# Residue replacements in a minibinder against a bacterial ACT domain-containing protein

The target is a bacterial ACT domain-containing protein.

Target sequence: MPDPIPAVPARVAGSRDRTAPMASHANYRETIREVIRASGFAVDPGVYVYARVREVRHAEQHLMVIRDPDETTVVTAIGNLPLLGEHEANPERWRLINIRCGKPFYCVGFVATIADALAREGIDIVITSAFTNDLVLVMEKDLGRSVAVLEGIGFGRRGPGPV

Starting binder sequence: KYKLLLGKKEGDIIKYKESDEPIDLNKKGPKFLFFYKDKDGKEGRKKFDTIKEGLDFLNKNNYLFLASLEVDEDDEIDDEELAKELDEDE

Predicted starting complex, target first:
């Protein structure tokens, strides 16, 4: 075992670290812009509602089922409310923007960038990640401005459906 | 035989009365008469062959479900009589 202790100067060679941080800083900003340019979104045509339920019925028909220690929440298209059985529905009406992150496949700050851009315009959001896409919910009154914000920071708008 | 789903608003919360029977999304006939509100709050009605078709219609238009009745294909329901039936279920 000729080198059991990593040579700190060789591993963290100051010239490479100093050069890499400066180049990484510039490339990091360009990488985020490039990820956004390669990313897109589609506006779901549905209107979504939050409901509280005692049991989940027809789970396959809903956008989200959320179980926490206090309650079970279903987020579903407004026309699906009769499927829930007894429930309490909130009056707010949400629109879904489905965002697909481009390359690189994962980028630190991607969700934060989306949230910050919308917040700077005073737009309330809910944001979460599914297996592949990020789901952004905005109030129906805010949909047009939300689309303009996303396009303004570089996202491409896509039609419904996969990539 | 009639199956009725009712919505009721309590403050800012909308509550729906649970149906006594399980909903079969592909159940056919008799007809299902759906009552709904559009985005402007105007009420409408339409008949469908299945519950699923009625829900698809609501979701295509983002309409709010108010009630549904199982009716025969030839049934004619007076608007005034139906409004009384919906109110009485409260």
């Amino acid at each position: 075992m000729p080198d059991p202790i990593p040579a700190v100067p060789a591993r963290v060679a100051g010239s490479r670290d100093r050069t890499a941080p400066m180049a990484s800083h510039a490339n990091y900003r360009e990488t985020i812009r490039e990820v956004i340019r390669a990313s897109g979104f589609a506006v779901d045509p549905g209107v979504y509602v939050y409901a509280r339920v005692r049991e989940v019925r027809h789970a396959e028909q809903h956008l989200m089922v959320i179980r926490d220690p206090d309650e079970t929440t279903v987020v579903t298209a407004i026309g699906n409310l009769p499927l829930l059985g007894e429930h309490e529905a909130n009056p707010e009406r949400w629109r879904l923007i489905n965002i697909r992150c481009g390359k690189p496949f994962y980028c630190v700050g991607f969700v934060a960038t989306i949230a910050d851009a919308l917040a700077r315009e005073g737009i309330d959001i809910v944001i979460t990640s599914a297996f592949t896409n990020d789901l952004v919910l905005v109030m129906e009154k805010d949909l047009g401005r939300s689309v303009a914000v996303l396009e303004g920071i570089g996202f491409g708008r896509r039609g419904p459906g996969p990539v | 035989k009639y199956k009725l789903l009712l919505g009721k608003k309590e403050g800012d919360i909308i509550k729906y009365k649970e149906s006594d029977e399980p909903i079969d999304l592909n159940k056919k006939g008799p007809k299902f008469l759906f009552f709904y509100k559009d985005k402007d709050g105007k009420e409408g009605r339409k008949k469908f062959d299945t519950i699923k078709e009625g829900l698809d219609f609501l979701n295509k238009n983002n309409y709010l479900f108010l009630a549904s009745l199982e009716v025969d294909e030839d049934d004619e329901i007076d608007d005034e009589e139906l409004a009384k039936e919906l109110d009485e279920d409260e």

All structures and binding outcomes described here are computed predictions, and none comes from an experiment.

## Step 1: Asp12Ile, Lys15Tyr, Glu18Asp and Asn62Tyr

In the starting binder, loop residue Asp12 rests on target Pro91, while Lys15 and Glu18 of the second strand form salt bridges with target Glu88 and Arg57, respectively. Asn62, in another loop, lies against target Gly46 and Val47 and hydrogen-bonds to the backbone of Pro45 and Val47.

The variant greatly underperforms the starting design in silico and is dropped. It has no reliable predicted pose, so lost charge pairing and crowding at position 62 are only possible causes.

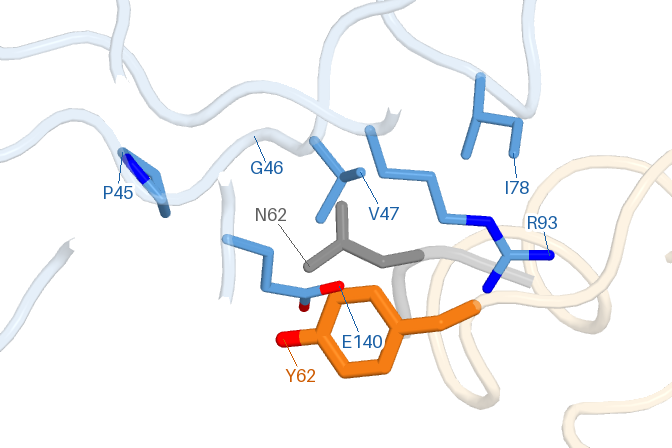
Asn62Tyr near target Pro45, Gly46 and Val47, with the old side chain in gray, the new one in orange and target residues in blue. Only one of the repeated predictions is pictured each time, with dashes for its possible hydrogen bonds; only those that persist from model to model count as bonds in the text.

## Step 2: Ile13Val, Tyr16Phe and Leu64Asn

On the binder's second strand, Ile13 touches target Glu88, and Tyr16 lies against target Leu81 and His87. Leu64, on the fifth strand, meets target Ile78.

This combination underperforms in silico, and the starting design stays. The binder cannot be placed with confidence. Leu64Asn, which sets an amide beside a nonpolar side chain, is a plausible cause, though the subtler replacements may contribute.

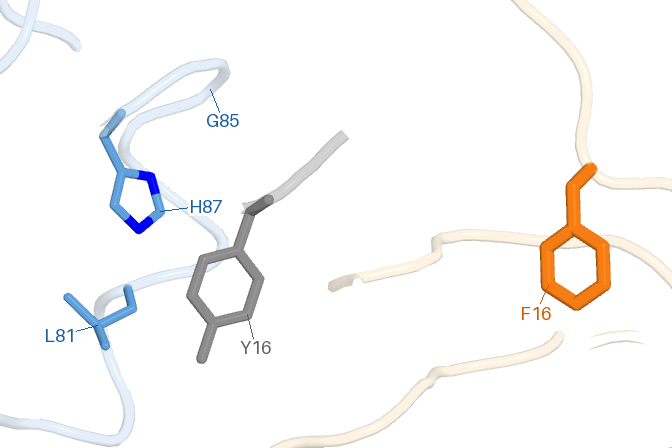
Tyr16Phe, laid onto the earlier pose, with target Leu81, Gly85 and His87.

## Step 3: Ile14Val, Asn62Arg and Leu64Phe

Binder Ile14 shares a backbone hydrogen bond with target Ala89. It is replaced along with Asn62, beside target Val47, and Leu64, against target Ile78.

In silico, the result underperforms the starting design by a wide margin and is discarded. No dependable binding mode emerges. Valine can make the same backbone bond, so the bulkier residues at 62 and 64 seem the likelier causes.

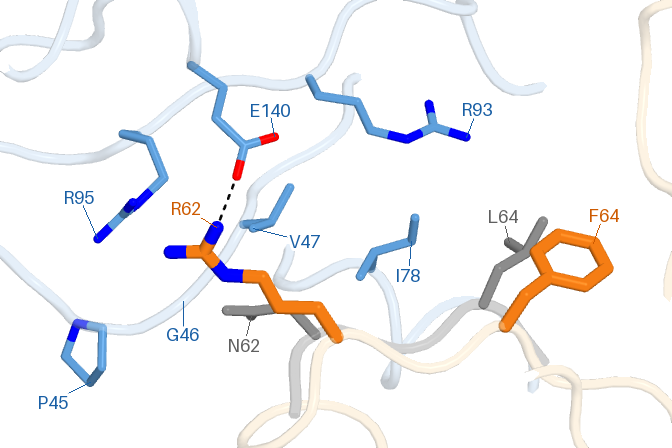
Asn62Arg and Leu64Phe with target Val47, Ile78, Arg93 and Arg95.

## Step 4: Lys15Tyr, Asn59Leu and Leu64Ile

Asn59, on the binder's first helix, hydrogen-bonds to target Asn80 and the backbone of Gly79. Binder Lys15 pairs with target Glu88, and Leu64 contacts target Ile78.

These replacements also underperform heavily in silico and are not kept. The pose is uncertain, but leucine cannot supply the amide's hydrogen bonds, nor tyrosine the lysine's charge, and either loss could matter.

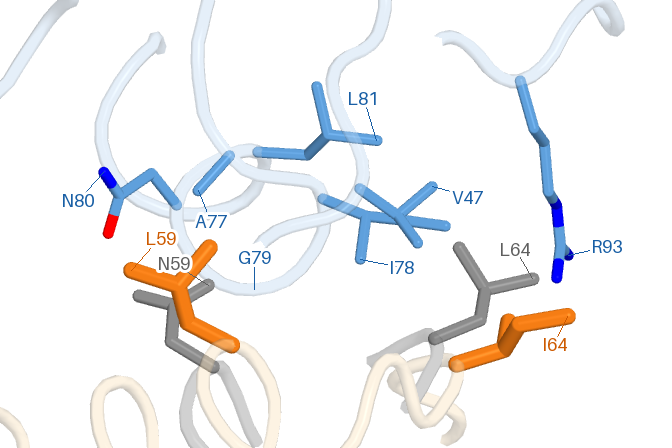
Asn59Leu and Leu64Ile, laid onto the earlier pose, with target Ile78, Gly79 and Asn80.

## Step 5: Leu5Gln

Leu5, on the binder's first strand, only grazes target Pro82.

The variant performs about level with the starting design in silico and is not adopted. Gln5 makes no lasting target contact, and the salt bridge from binder Lys39 to target Glu140 disappears. Neither that bridge nor the leucine appears to contribute much here.

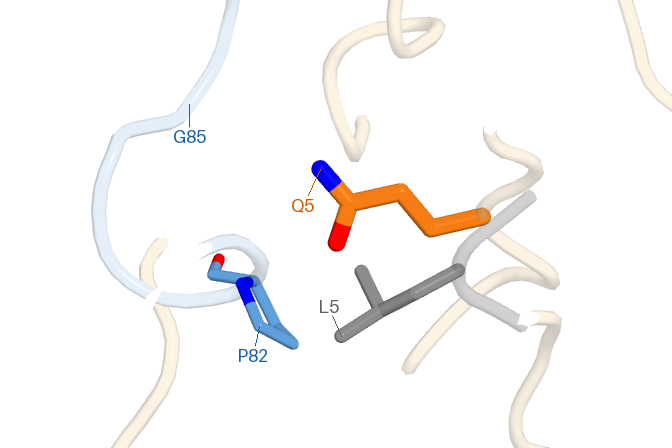
Leu5Gln with target Pro82 and Gly85.

## Step 6: Ile23Pro, Phe35Val, Leu55Ile and Asp78Thr

Leu55, on the binder's first helix, sits against target Pro82 and Leu83, and loop residue Ile23 brushes those two and target His58. Binder Phe35, on the third strand, and Asp78, in a loop, have no persistent target contact.

The variant outperforms the starting design in silico by a large margin and becomes the best design so far. Ile55 keeps both nonpolar contacts, while the other new residues make no consistent ones. Elsewhere, binder Ile14, Leu25 and Phe34 gain contacts with target Pro91, His58 and Pro82, respectively, and the Lys39 salt bridge is lost. The binder may settle more snugly against the target, but no single replacement can be credited.

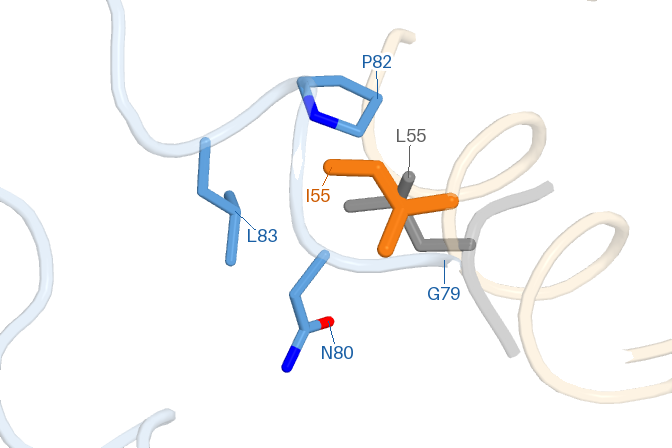
Leu55Ile with target Gly79, Asn80, Pro82 and Leu83.

## Step 7: Tyr2Lys

Tyr2, on the binder's first strand, has only glancing contact with target Pro82.

With lysine here, the binder outperforms the best design so far in silico, and the replacement is carried forward. Lys2 does not itself engage the target steadily. Binder Leu5 gains contact with target Pro82, Leu64 reaches target Pro91, and Glu18 adds a backbone hydrogen bond with target Glu86. Meanwhile, binder Leu4 leaves target Pro82 and Gly85, and Asp12 leaves target Pro91. The benefit seems indirect, perhaps a small shift in how the binder sits.

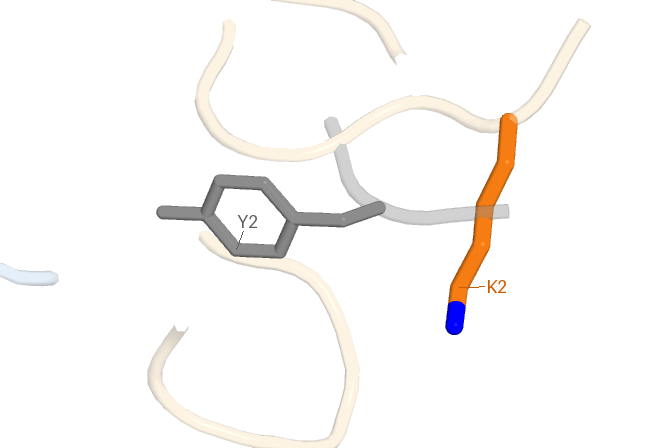
Tyr2Lys, with the old binder laid onto the new pose and no target residue near enough to draw.

## Step 8: Leu5Gln, Ser19Phe and Val71Ile

Binder Leu5 now rests against target Pro82 and Gly85. Ser19, in a binder loop, and Val71, on the fifth strand, have no regular partner on the target.

In silico this variant outperforms the best design so far, and all three replacements are kept. Gln5 still touches Pro82 and also hydrogen-bonds to its backbone, whereas Phe19 and Ile71 form no lasting contacts. The new bond may help, but Leu5Gln alone makes little difference in step 5, so any benefit presumably depends on the other replacements, earlier or simultaneous.

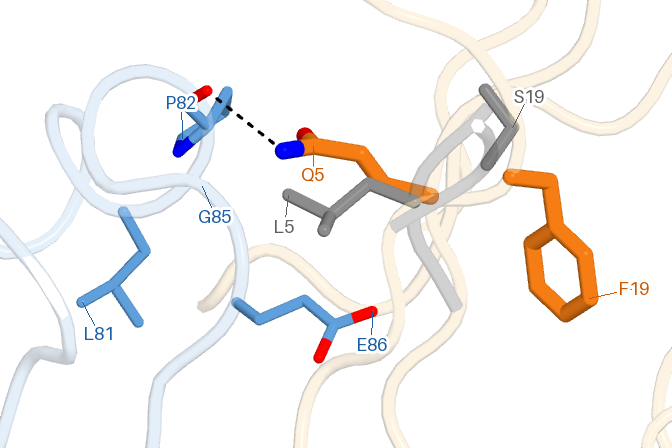
Leu5Gln and Ser19Phe with target Leu81, Pro82, Gly85 and Glu86.

## Step 9: Ile14Val, Leu25Asp and Asn62Leu

Binder Ile14 bonds to the backbone of target Ala89 and touches Pro91. Loop residue Leu25 now lies on target Leu83, and Asn62 contacts target Val47 and has a backbone hydrogen bond with Arg93.

The variant markedly underperforms the best design so far in silico and is set aside. Its placement is unreliable. A carboxylate beside the nonpolar Leu83 could be costly, although the other replacements cannot be excluded.

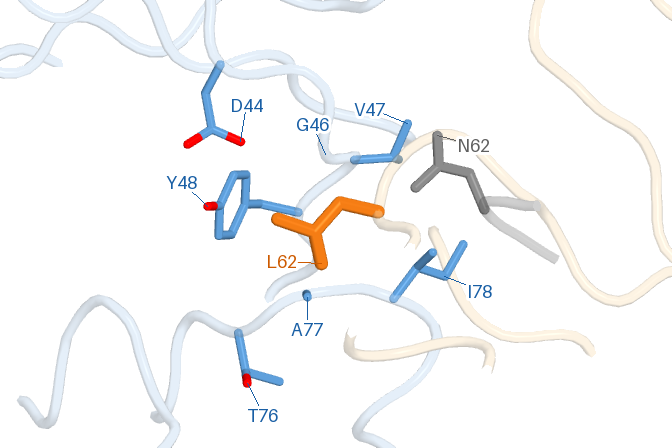
Asn62Leu, laid onto the earlier pose, with target Gly46, Val47 and Ile78.

## Step 10: Ile13Leu, Glu18Arg, Leu58Arg and Asn59Gln

Binder Ile13 touches target Glu88, and Glu18 pairs with target Arg57. On the binder's first helix, Leu58 covers target Gly79 and Pro82, while Asn59 hydrogen-bonds to Gly79 and Asn80.

Together these replacements underperform severely in silico, and none is retained. No pose is trustworthy, but Arg18 would plausibly repel Arg57, Arg58 would bring charge into a nonpolar contact, and Gln59 might overreach its partners.

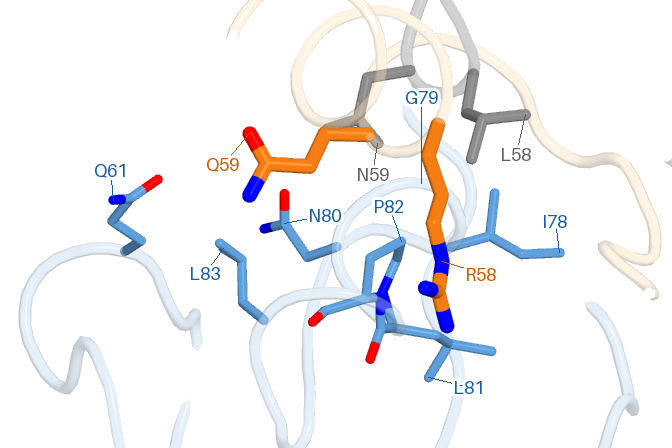
Asn59Gln and Leu58Arg, laid onto the earlier pose, with target Gly79, Asn80 and Pro82.

## Step 11: Tyr16Pro

Binder Tyr16 nestles against target Leu81, His87 and Ala89, and its backbone hydrogen-bonds to that of His87.

This single replacement greatly underperforms the best design so far in silico and is rejected. The complex is no longer well defined. Proline lacks both the aromatic ring and the backbone NH, so it probably disrupts side-chain packing and strand pairing together.

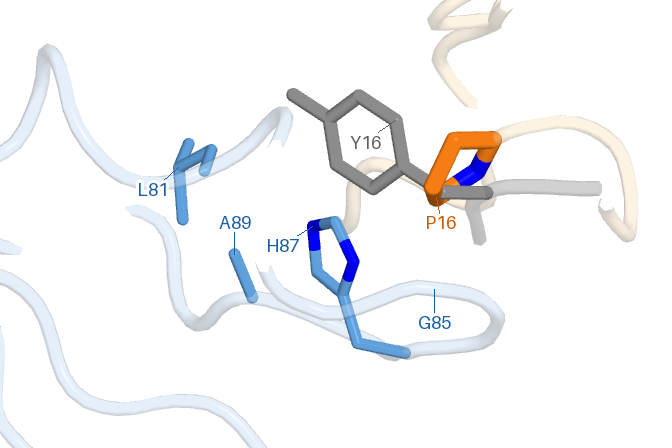
Tyr16Pro with target Leu81, His87 and Ala89.

## Step 12: Ile13Ser, Ile14Met and Tyr16Arg

All three positions lie on the binder's second strand. Ile13 meets target Glu88, Ile14 meets target Ala89 and Pro91, and Tyr16 meets target Leu81, His87 and Ala89.

The best design so far is unchanged, as the variant underperforms it by far in silico. No convincing pose is found. Serine and arginine may strip this strand of useful nonpolar packing, though their effects cannot be separated from that of methionine.

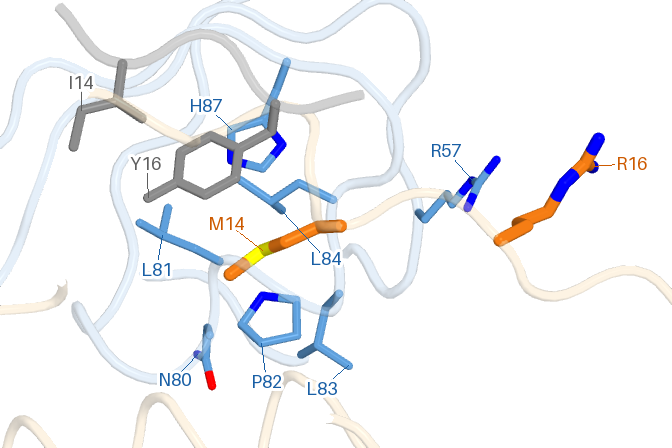
Tyr16Arg and Ile14Met, laid onto the earlier pose, with target Arg57, Leu81 and His87.

## Step 13: Asn62Gly

Binder Asn62, which touches target Val47 and has a backbone hydrogen bond with Arg93, here loses its side chain.

In silico the variant roughly matches the best design so far, which keeps its asparagine. Gly62 preserves the bond with Arg93, but the Val47 contact goes, as does that between binder Leu58 and target Pro82. The side chain therefore seems dispensable in this design. The earlier losses involving tyrosine, arginine or leucine here may reflect their bulk or the accompanying replacements.

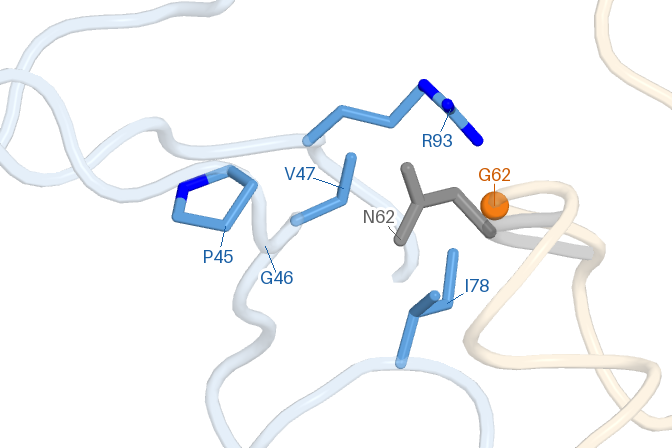
Asn62Gly with target Gly46, Val47 and Arg93.

## Step 14: Phe57Tyr, Leu58Met, Asn59Glu and Leu64Lys

On the binder's first helix, Phe57 has no stable target contact, Leu58 touches target Gly79 and Pro82, and Asn59 bonds to Gly79 and Asn80. Binder Leu64 lies against target Ile78 and Pro91.

The variant strongly underperforms the best design so far in silico and is dropped. Its contacts cannot be read reliably. Glutamate cannot donate the hydrogen bond that asparagine offers a backbone carbonyl, and lysine brings charge to a nonpolar patch, so both are suspects.

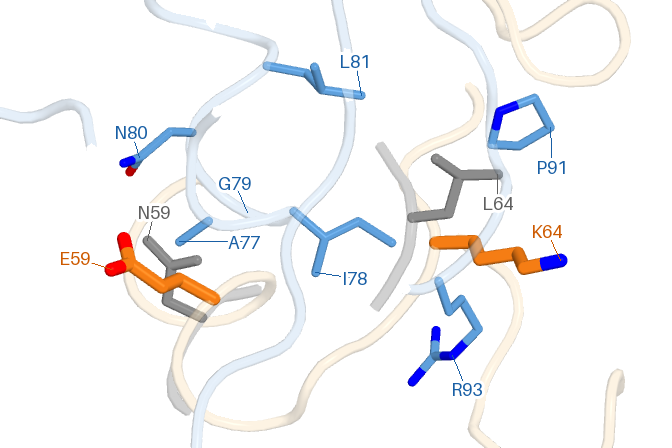
Asn59Glu and Leu64Lys, laid onto the earlier pose, with target Ile78, Gly79, Asn80 and Pro91.

## Step 15: Phe65Lys

Phe65, on the binder's fifth strand, presses against target Leu81 and Pro82.

Lysine underperforms phenylalanine by a wide margin in silico and is not kept. No credible pose remains. The ring probably covers a hydrophobic patch that a flexible, charged side chain suits poorly, and it may also support the binder's fold.

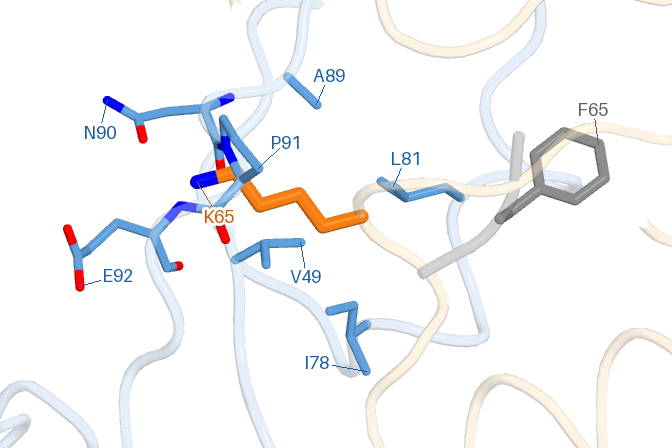
Phe65Lys, laid onto the earlier pose, with target Ile78, Leu81, Ala89 and Pro91.

## The resulting design

The best design overall comes from step 8 and carries Tyr2Lys, Leu5Gln, Ser19Phe, Ile23Pro, Phe35Val, Leu55Ile, Val71Ile and Asp78Thr. It far outperforms the starting design in silico, and its interface is predicted with confidence.

Final binder sequence: KKKLQLGKKEGDIIKYKEFDEPPDLNKKGPKFLFVYKDKDGKEGRKKFDTIKEGIDFLNKNNYLFLASLEIDEDDEITDEELAKELDEDE

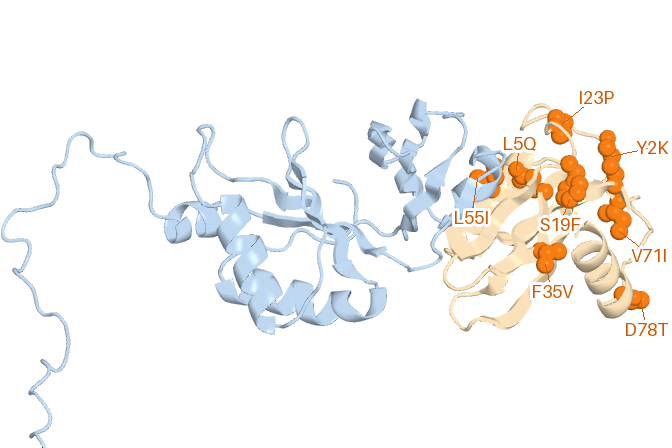
The final complex, with the target in pale blue, the binder in pale orange and side chains that differ from the start as orange spheres.

## What the predictions favor

The predictions favor nonpolar cover for target Ile78, Leu81, Pro82, Leu83 and Pro91. The most direct evidence concerns the binder's aromatic Tyr16 and Phe65, where proline and lysine, respectively, each suffice to cause a large loss in predicted binding. Aliphatic side chains at binder positions 14, 25, 55, 58 and 64 complete this surface.

They also favor a regular second strand, with the backbone of binder residues 14 and 16 paired to target Ala89 and His87, and Ile13 and Lys15 against target Glu88. Polar contacts come from an acidic residue at 18 facing target Arg57, asparagine at 59 bonding to target Gly79 and Asn80, and, in the final setting, glutamine at 5 reaching the backbone of target Pro82. Position 62 accepts asparagine or glycine.

Beyond Pro16 and Lys65, the predictions disfavor variants with charged or polar residues at binder positions 25, 58 or 64, a positive charge at 18, a replaced Asn59 or bulk at 62, although these warnings rest on combined replacements. The predicted gains come from designs that keep the chemistry of the central contacts and mostly vary residues at or beyond the edge of the interface.